Designing a nanobody against a Clostridium FeoC-like transcriptional regulator

Our target is a FeoC-like transcriptional regulator from Clostridium: MLKKVLLFIKENGIFSDKGISEGLNLSLDLVKELKAQLIRMGYLEKDIEEKCKCSCAGCSKGCSGSIKNFTTWKITNKGLSLIK

Our starting binder is a nanobody, numbered sequentially rather than by an antibody scheme: QVQLVESGGGLVQAGGSLRLSCAASGYTSSIVAMGWFRQAPGKEREGVAAMGLRTGFPLYADSVKGRFTISRDKGKNTVYLQMDSLKPEDTATYYCAANTMSGSYEFRIQWGQGTQVTVSS

The two are predicted to dock like this:
Amino acid sequence: MLKKVLLFIKENGIFSDKGISEGLNLSLDLVKELKAQLIRMGYLEKDIEEKCKCSCAGCSKGCSGSIKNFTTWKITNKGLSLIK
Amino acid sequence: QVQLVESGGGLVQAGGSLRLSCAASGYTSSIVAMGWFRQAPGKEREGVAAMGLRTGFPLYADSVKGRFTISRDKGKNTVYLQMDSLKPEDTATYYCAANTMSGSYEFRIQWGQGTQVTVSS
């Protein structure tokens, strides 16, 4: 189950609970639990939303445009081993 | 890196239709999914529709399912959002988004500038 979820994310680039639920025909609650397990076991990392710590105006302008809603994800080397 | 250009927004009467386009350029081989988000004034940006570009898998928000259709040109990095049976509640700035994957399997979202859709009652 974990392998299927991780492979779906890699192939589709879709991380939402709803997307995974529909693509794999799993309940939303199960998807939430499986994603939490992937993170806990170190197969997925959710990068910190980018925070701009810059003092300059140019950096501040760019950061304010992306700060609150910019989320990145990474499949770890451990996760890649799970899906080959 | 990747540039996204939206078009097709405008003013329309309730019950009407619009078709949004988003063309991606630049390092387009890194794109694994494209989609549409919207943001009304004073509200959080919400997902509207998305599509995995390799698989063609479509995804819709419940509020638009049955009314909106996401599609793409074969062999191109252009996606469309056909919006039918529009309601005043659909009024928002619509943003194209692309989810990119690096060689180290890091995923990042790239955003377009947005196009305004206004649905009058």

Every structure and binding outcome here is computed, not measured.

The site spans the target's helical residues from Phe8 to Gly23, the Gly13–Ser16 loop between them, and strand residues Glu45, Asp47 and Thr72–Lys74. The binder's CDR2 lies against the helices, CDR1 meets the loop, and CDR3 pairs with the backbone around target Trp73. Each variant is built on the baseline, the best design so far.

We begin with Leu59→Thr in CDR2 and Tyr105→Ile in CDR3. Predicted binding is reduced. Leu59 ordinarily rests on target Lys18 and Gly19, and Tyr105 on target Lys10 and Leu80. The variant cannot be placed reliably, and neither mutation can be blamed alone.

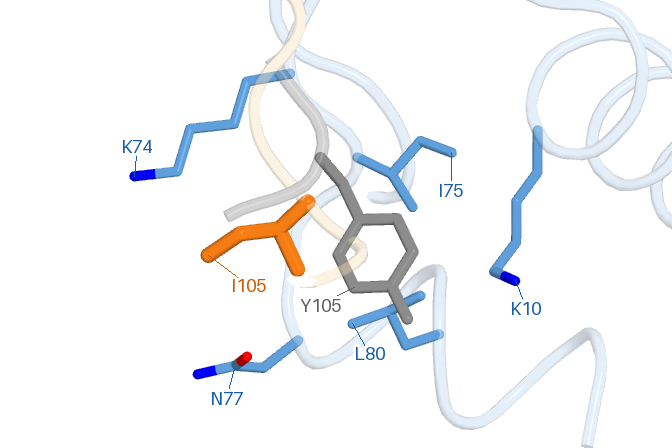
Tyr105→Ile, with the old side chain gray, the new orange, and target residues including Lys10 and Leu80 blue. Here and below, any dashes link polar atoms that lie close in one sampled model; the text goes by what most predictions agree on, which may be fewer bonds.

Val32→Gln in CDR1 with Phe107→Tyr in CDR3 is predicted to be neutral. Tyrosine keeps the ring's contacts with target Phe15, Trp73 and Ile75, while CDR1 loosens against target Gly13. The baseline stays.

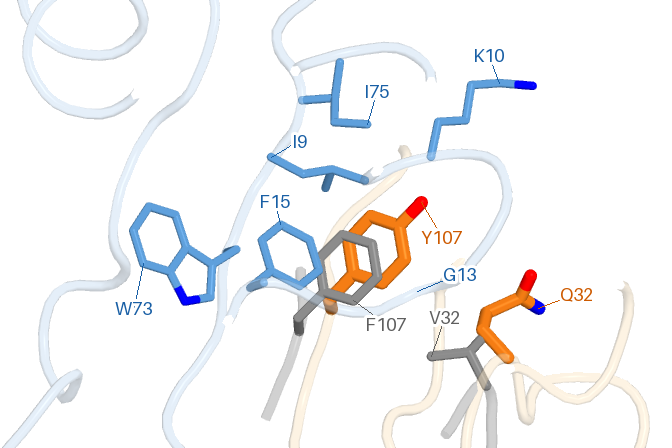
Phe107→Tyr and Val32→Gln, with target Gly13, Phe15 and Trp73.

Arg108→Asn in CDR3 leaves predicted binding unchanged and is not kept. Most of the contact with target Thr72 disappears, suggesting that it contributes little.

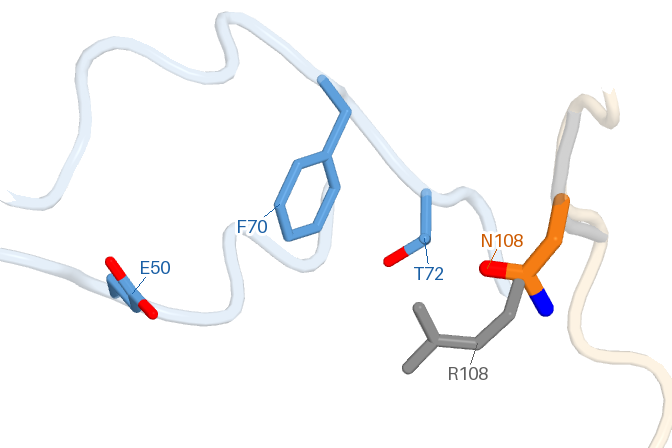
Arg108→Asn, with target Phe70 and Thr72.

Gly52→Phe with Arg54→Phe, both in CDR2, underperforms in silico. The original residues only graze target Glu11, Asn12 and Ile14, and the variant has no dependable docking. Two added rings may be too bulky here.

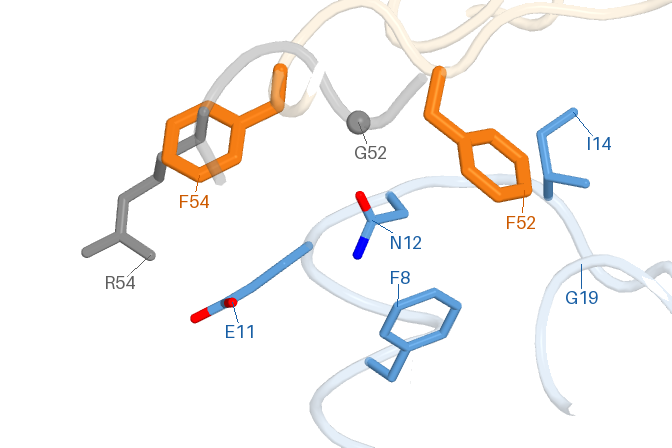
Gly52→Phe and Arg54→Phe, with target Glu11, Asn12 and Ile14.

Arg54→Tyr alone is predicted to be neutral, so we keep arginine. A glancing contact with target Glu11 fades, while binder Phe37 and Ile109 pick up target Phe70. Position 54 seems to tolerate a ring, which casts suspicion on Phe52 in the previous pair.

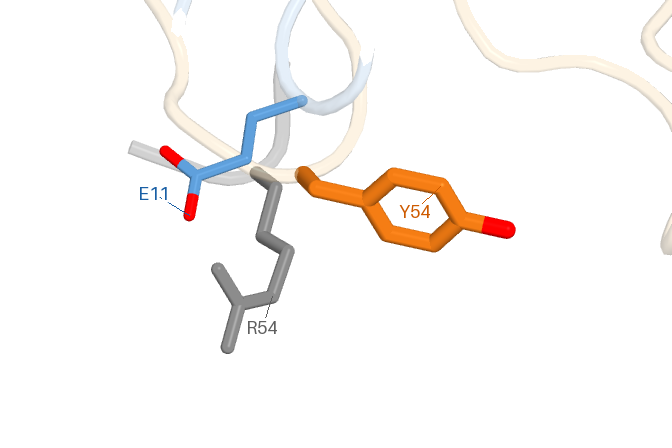
Arg54→Tyr, with target Glu11.

Phe57→Ile in CDR2 is disfavored by the calculation. Phenylalanine covers target Phe8, Ile14, Gly19, Glu22 and Gly23, whereas isoleucine yields no convincing complex. A flat ring probably fits over these helical glycines better than a branched chain does.

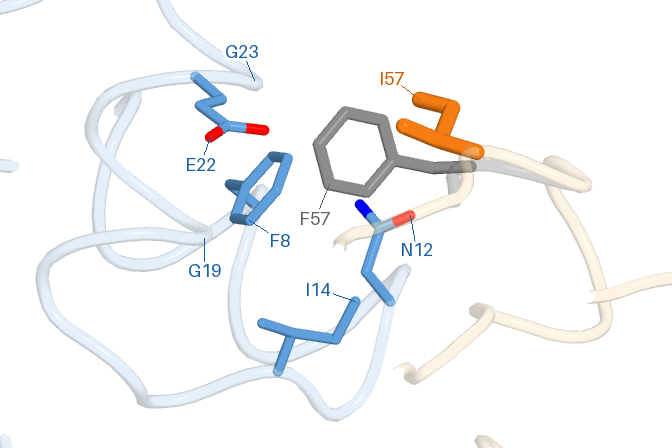
Phe57→Ile laid onto the earlier design's pose, with target Phe8, Gly19 and Gly23.

With Glu106→Arg in CDR3, predicted binding is improved. Both side chains lie against target Lys74, but arginine adds a salt bridge to target Asp47. A long, positive side chain appears to suit this acidic neighbor, and Arg106 enters the baseline.

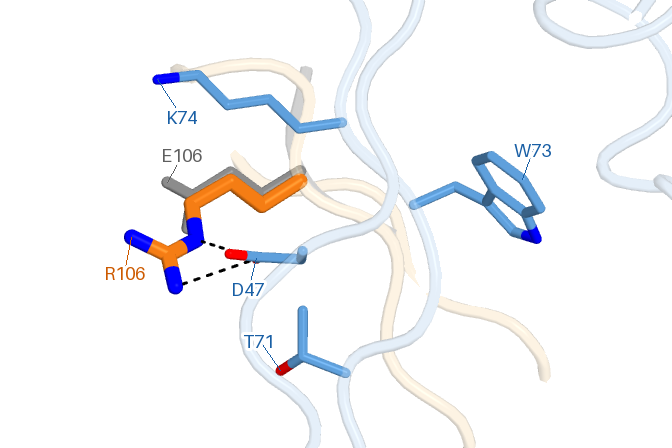
Glu106→Arg, with target Asp47 and Lys74.

The Leu59→Lys variant is expected to be a much weaker binder. Leucine's packing on target Lys18 and Gly19 gives way to an uncertain placement of the nanobody. Putting a positive charge beside the target's lysine, in a greasy contact, is a likely cause.

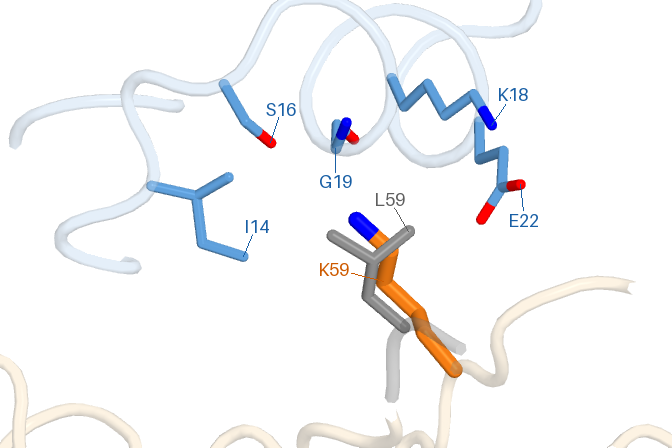
Leu59→Lys, with target Ile14, Lys18 and Gly19.

Phe57→Tyr is predicted to be deleterious. Tyrosine hydrogen-bonds to the backbone of target Gly23 but gives up target Ile14 and Glu22, and binder Leu59 slips off target Lys18. The new bond apparently does not repay the lost packing.

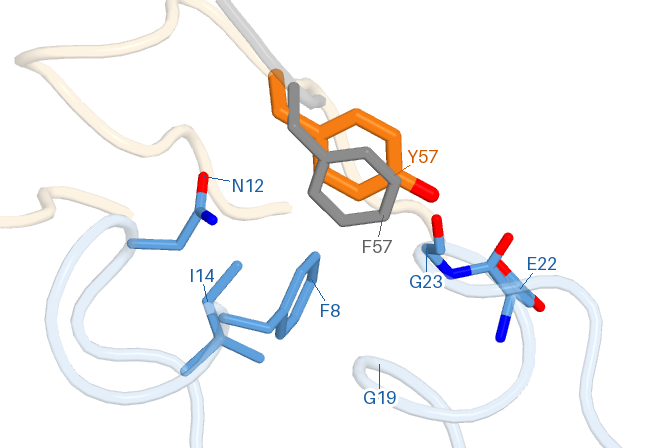
Phe57→Tyr, with target Ile14, Glu22 and Gly23.

Asn99→Asp with Tyr105→Gly, both in CDR3, reduces predicted binding. Aspartate loses asparagine's hydrogen bond to the backbone of target Gly13, plausibly because its side chain cannot donate one. Glycine keeps a backbone bond to target Ile75 but has no ring for target Lys10 and Leu80. Other contacts shift too, and we cannot separate the two effects.

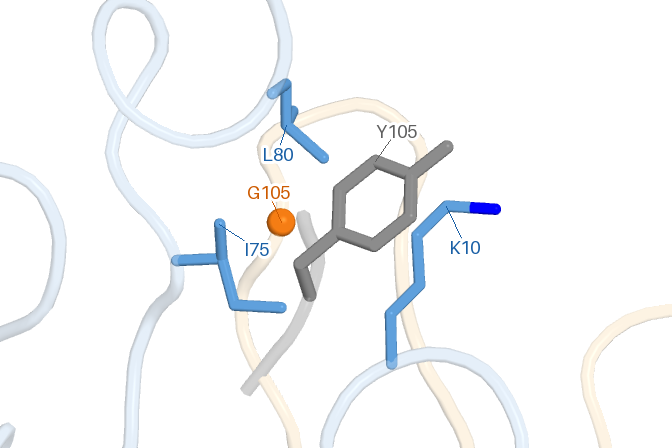
Tyr105→Gly, with target Lys10, Ile75 and Leu80.

Gly52→Ser with Leu59→Phe outperforms the baseline in silico and replaces it. Where glycine made only faint contact, the small serine hydrogen-bonds to the backbone of target Asn12. Phenylalanine keeps leucine's partners and spreads onto target Ile14 and Ser16, while binder Arg54 gains a bond to the backbone of target Lys10. Either mutation, or both, may be responsible.

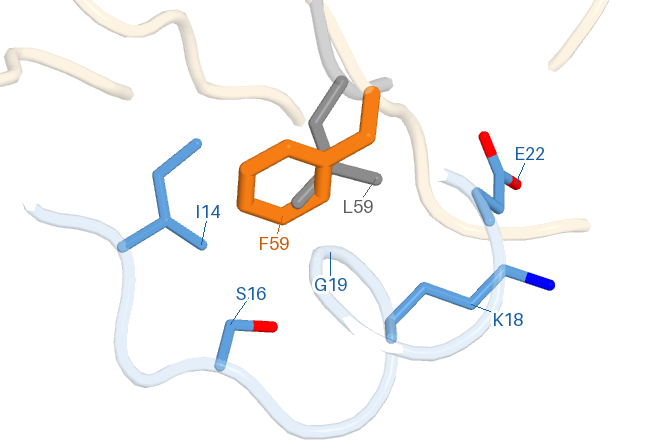
Leu59→Phe, with target Ile14, Ser16, Lys18 and Gly19.

Phe107→Tyr, now on its own, is predicted to be beneficial, and we keep it. Either ring sits against target Phe15, Trp73 and Ile75, with the same backbone bond to Trp73, so the contacts do not explain the gain. The earlier neutral result may reflect the accompanying Gln32 or the different baseline.

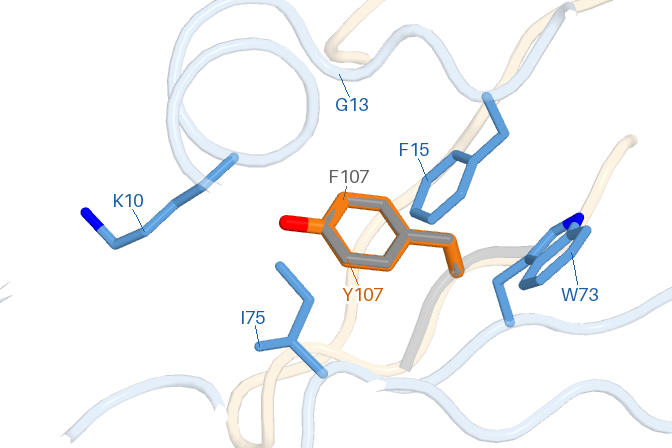
Phe107→Tyr, with target Phe15, Trp73 and Ile75.

Ser104→Pro with Arg108→Glu, both in CDR3, is strongly disfavored by the calculation. Proline loses serine's light contact with target Lys74 and Ile75, and glutamate only brushes target Thr72. Since Asn108 loosened that same contact harmlessly, the likelier causes are proline's constraint on the loop or the new negative charge.

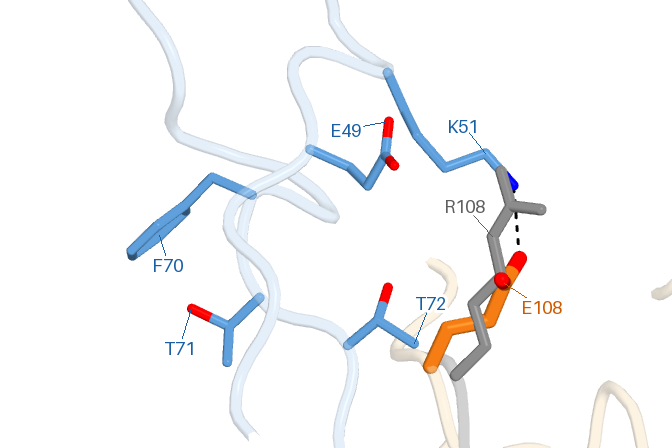
Arg108→Glu, with target Glu49, Thr71 and Thr72.

With Ser104→Asn, predicted binding is unchanged, and serine stays. Both small polar residues merely skim target Lys74 and Ile75.

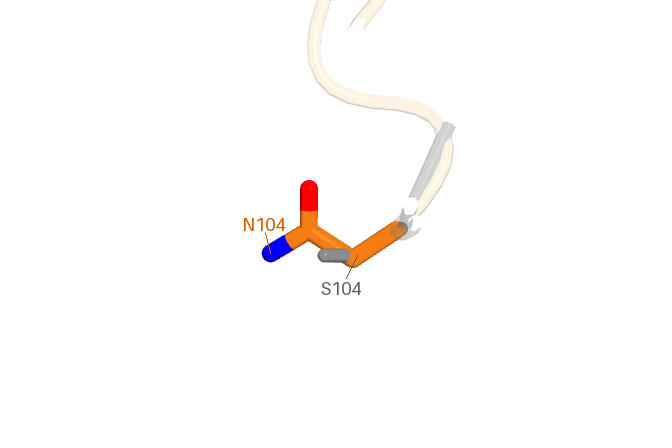
Ser104→Asn, with no target residue near enough to draw.

Ser104→Asp with Tyr107→Gly underperforms in silico. Aspartate gains a salt bridge and a backbone hydrogen bond to target Lys74. Glycine preserves the backbone pairing with target Trp73 but loses all the ring's packing, which probably outweighs those gains.

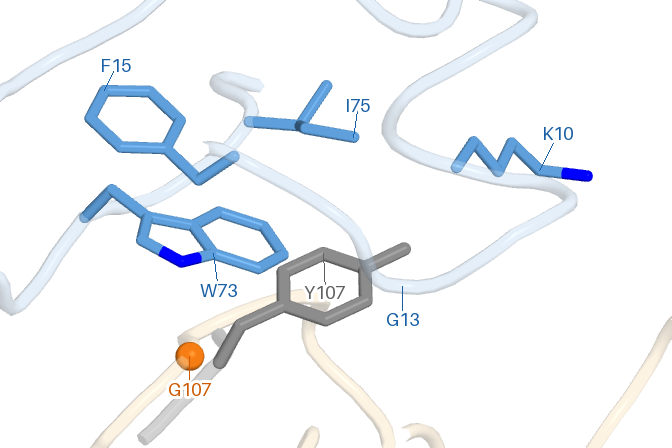
Tyr107→Gly, with target Phe15, Trp73 and Ile75.

Pro58→Thr in CDR2 with Tyr105→Gly is favored by the calculation, and both carry forward. Neither residue at 58 holds a lasting contact. Gly105 gives up target Lys10, Leu80 and the backbone bond to Ile75, but binder Arg106 gains a salt bridge to target Glu45 and a hydrogen bond to target Thr72. Added flexibility in either loop may let the binder settle differently.

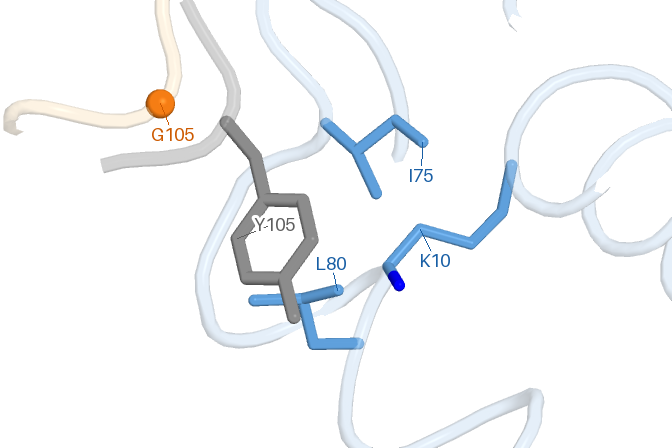
Tyr105→Gly, alongside target Lys10, Ile75 and Leu80.

Val32→Ala with Phe57→Tyr is expected to give a stronger binder and becomes the baseline. Alanine eases away from target Gly13. This time tyrosine retains target Phe8, Ile14, Gly19 and Gly23, losing only Glu22, and hydrogen-bonds to both glycine backbones. The intervening CDR2 mutations may position it better, though Ala32 could also contribute.

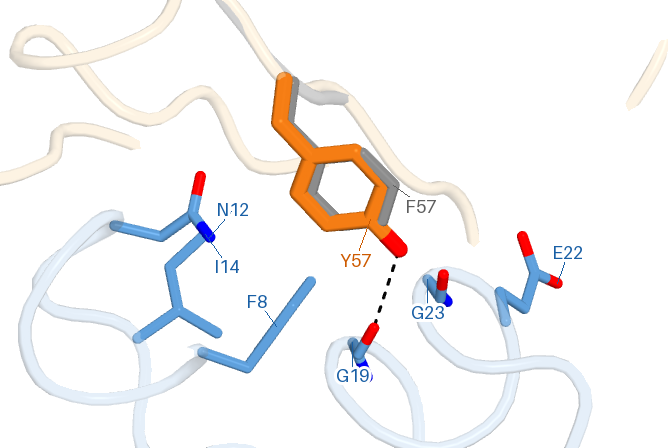
Phe57→Tyr, with target Phe8, Ile14, Gly19 and Gly23.

That variant is the best overall, with predicted binding greatly improved over the start. It carries Ala32, Ser52, Tyr57, Thr58, Phe59, Gly105, Arg106 and Tyr107: QVQLVESGGGLVQAGGSLRLSCAASGYTSSIAAMGWFRQAPGKEREGVAAMSLRTGYTFYADSVKGRFTISRDKGKNTVYLQMDSLKPEDTATYYCAANTMSGSGRYRIQWGQGTQVTVSS

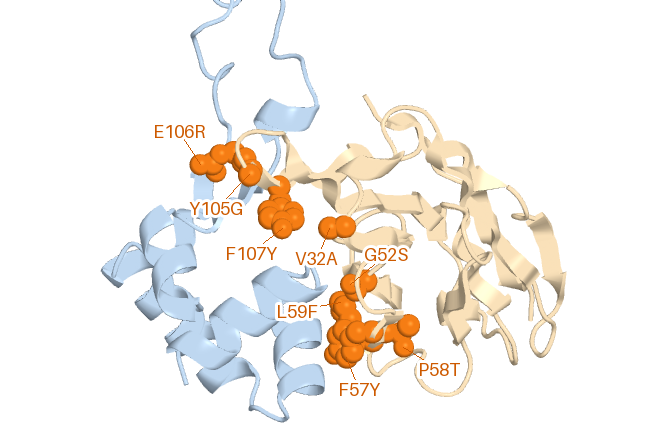
The final complex, with the target pale blue, the binder pale orange, and side chains that differ from the start as orange spheres.

So what does this target want? Against its helices, the predictions favor aromatic rings at binder positions 57 and 59, with tyrosine at 57 favored only alongside other mutations. Nearby, they favor compact polar residues: binder Ser52 and Thr55 bond to target Asn12, and binder Asn99 to target Gly13. Framework Asp62 and Lys65, never varied, form salt bridges with target Lys18 and Glu22. Along the strands, the predictions favor arginine at binder position 106, within reach of target Glu45 or Asp47, and tyrosine at binder position 107, covering target Phe15 while its backbone pairs with target Trp73.

In the binder, the predictions argue against lysine at 59 and isoleucine at 57. Less certainly, because the mutations came in pairs, they also discourage bulk at 52, threonine at 59, aspartate at 99, proline at 104, isoleucine at 105, glycine at 107 and glutamate at 108.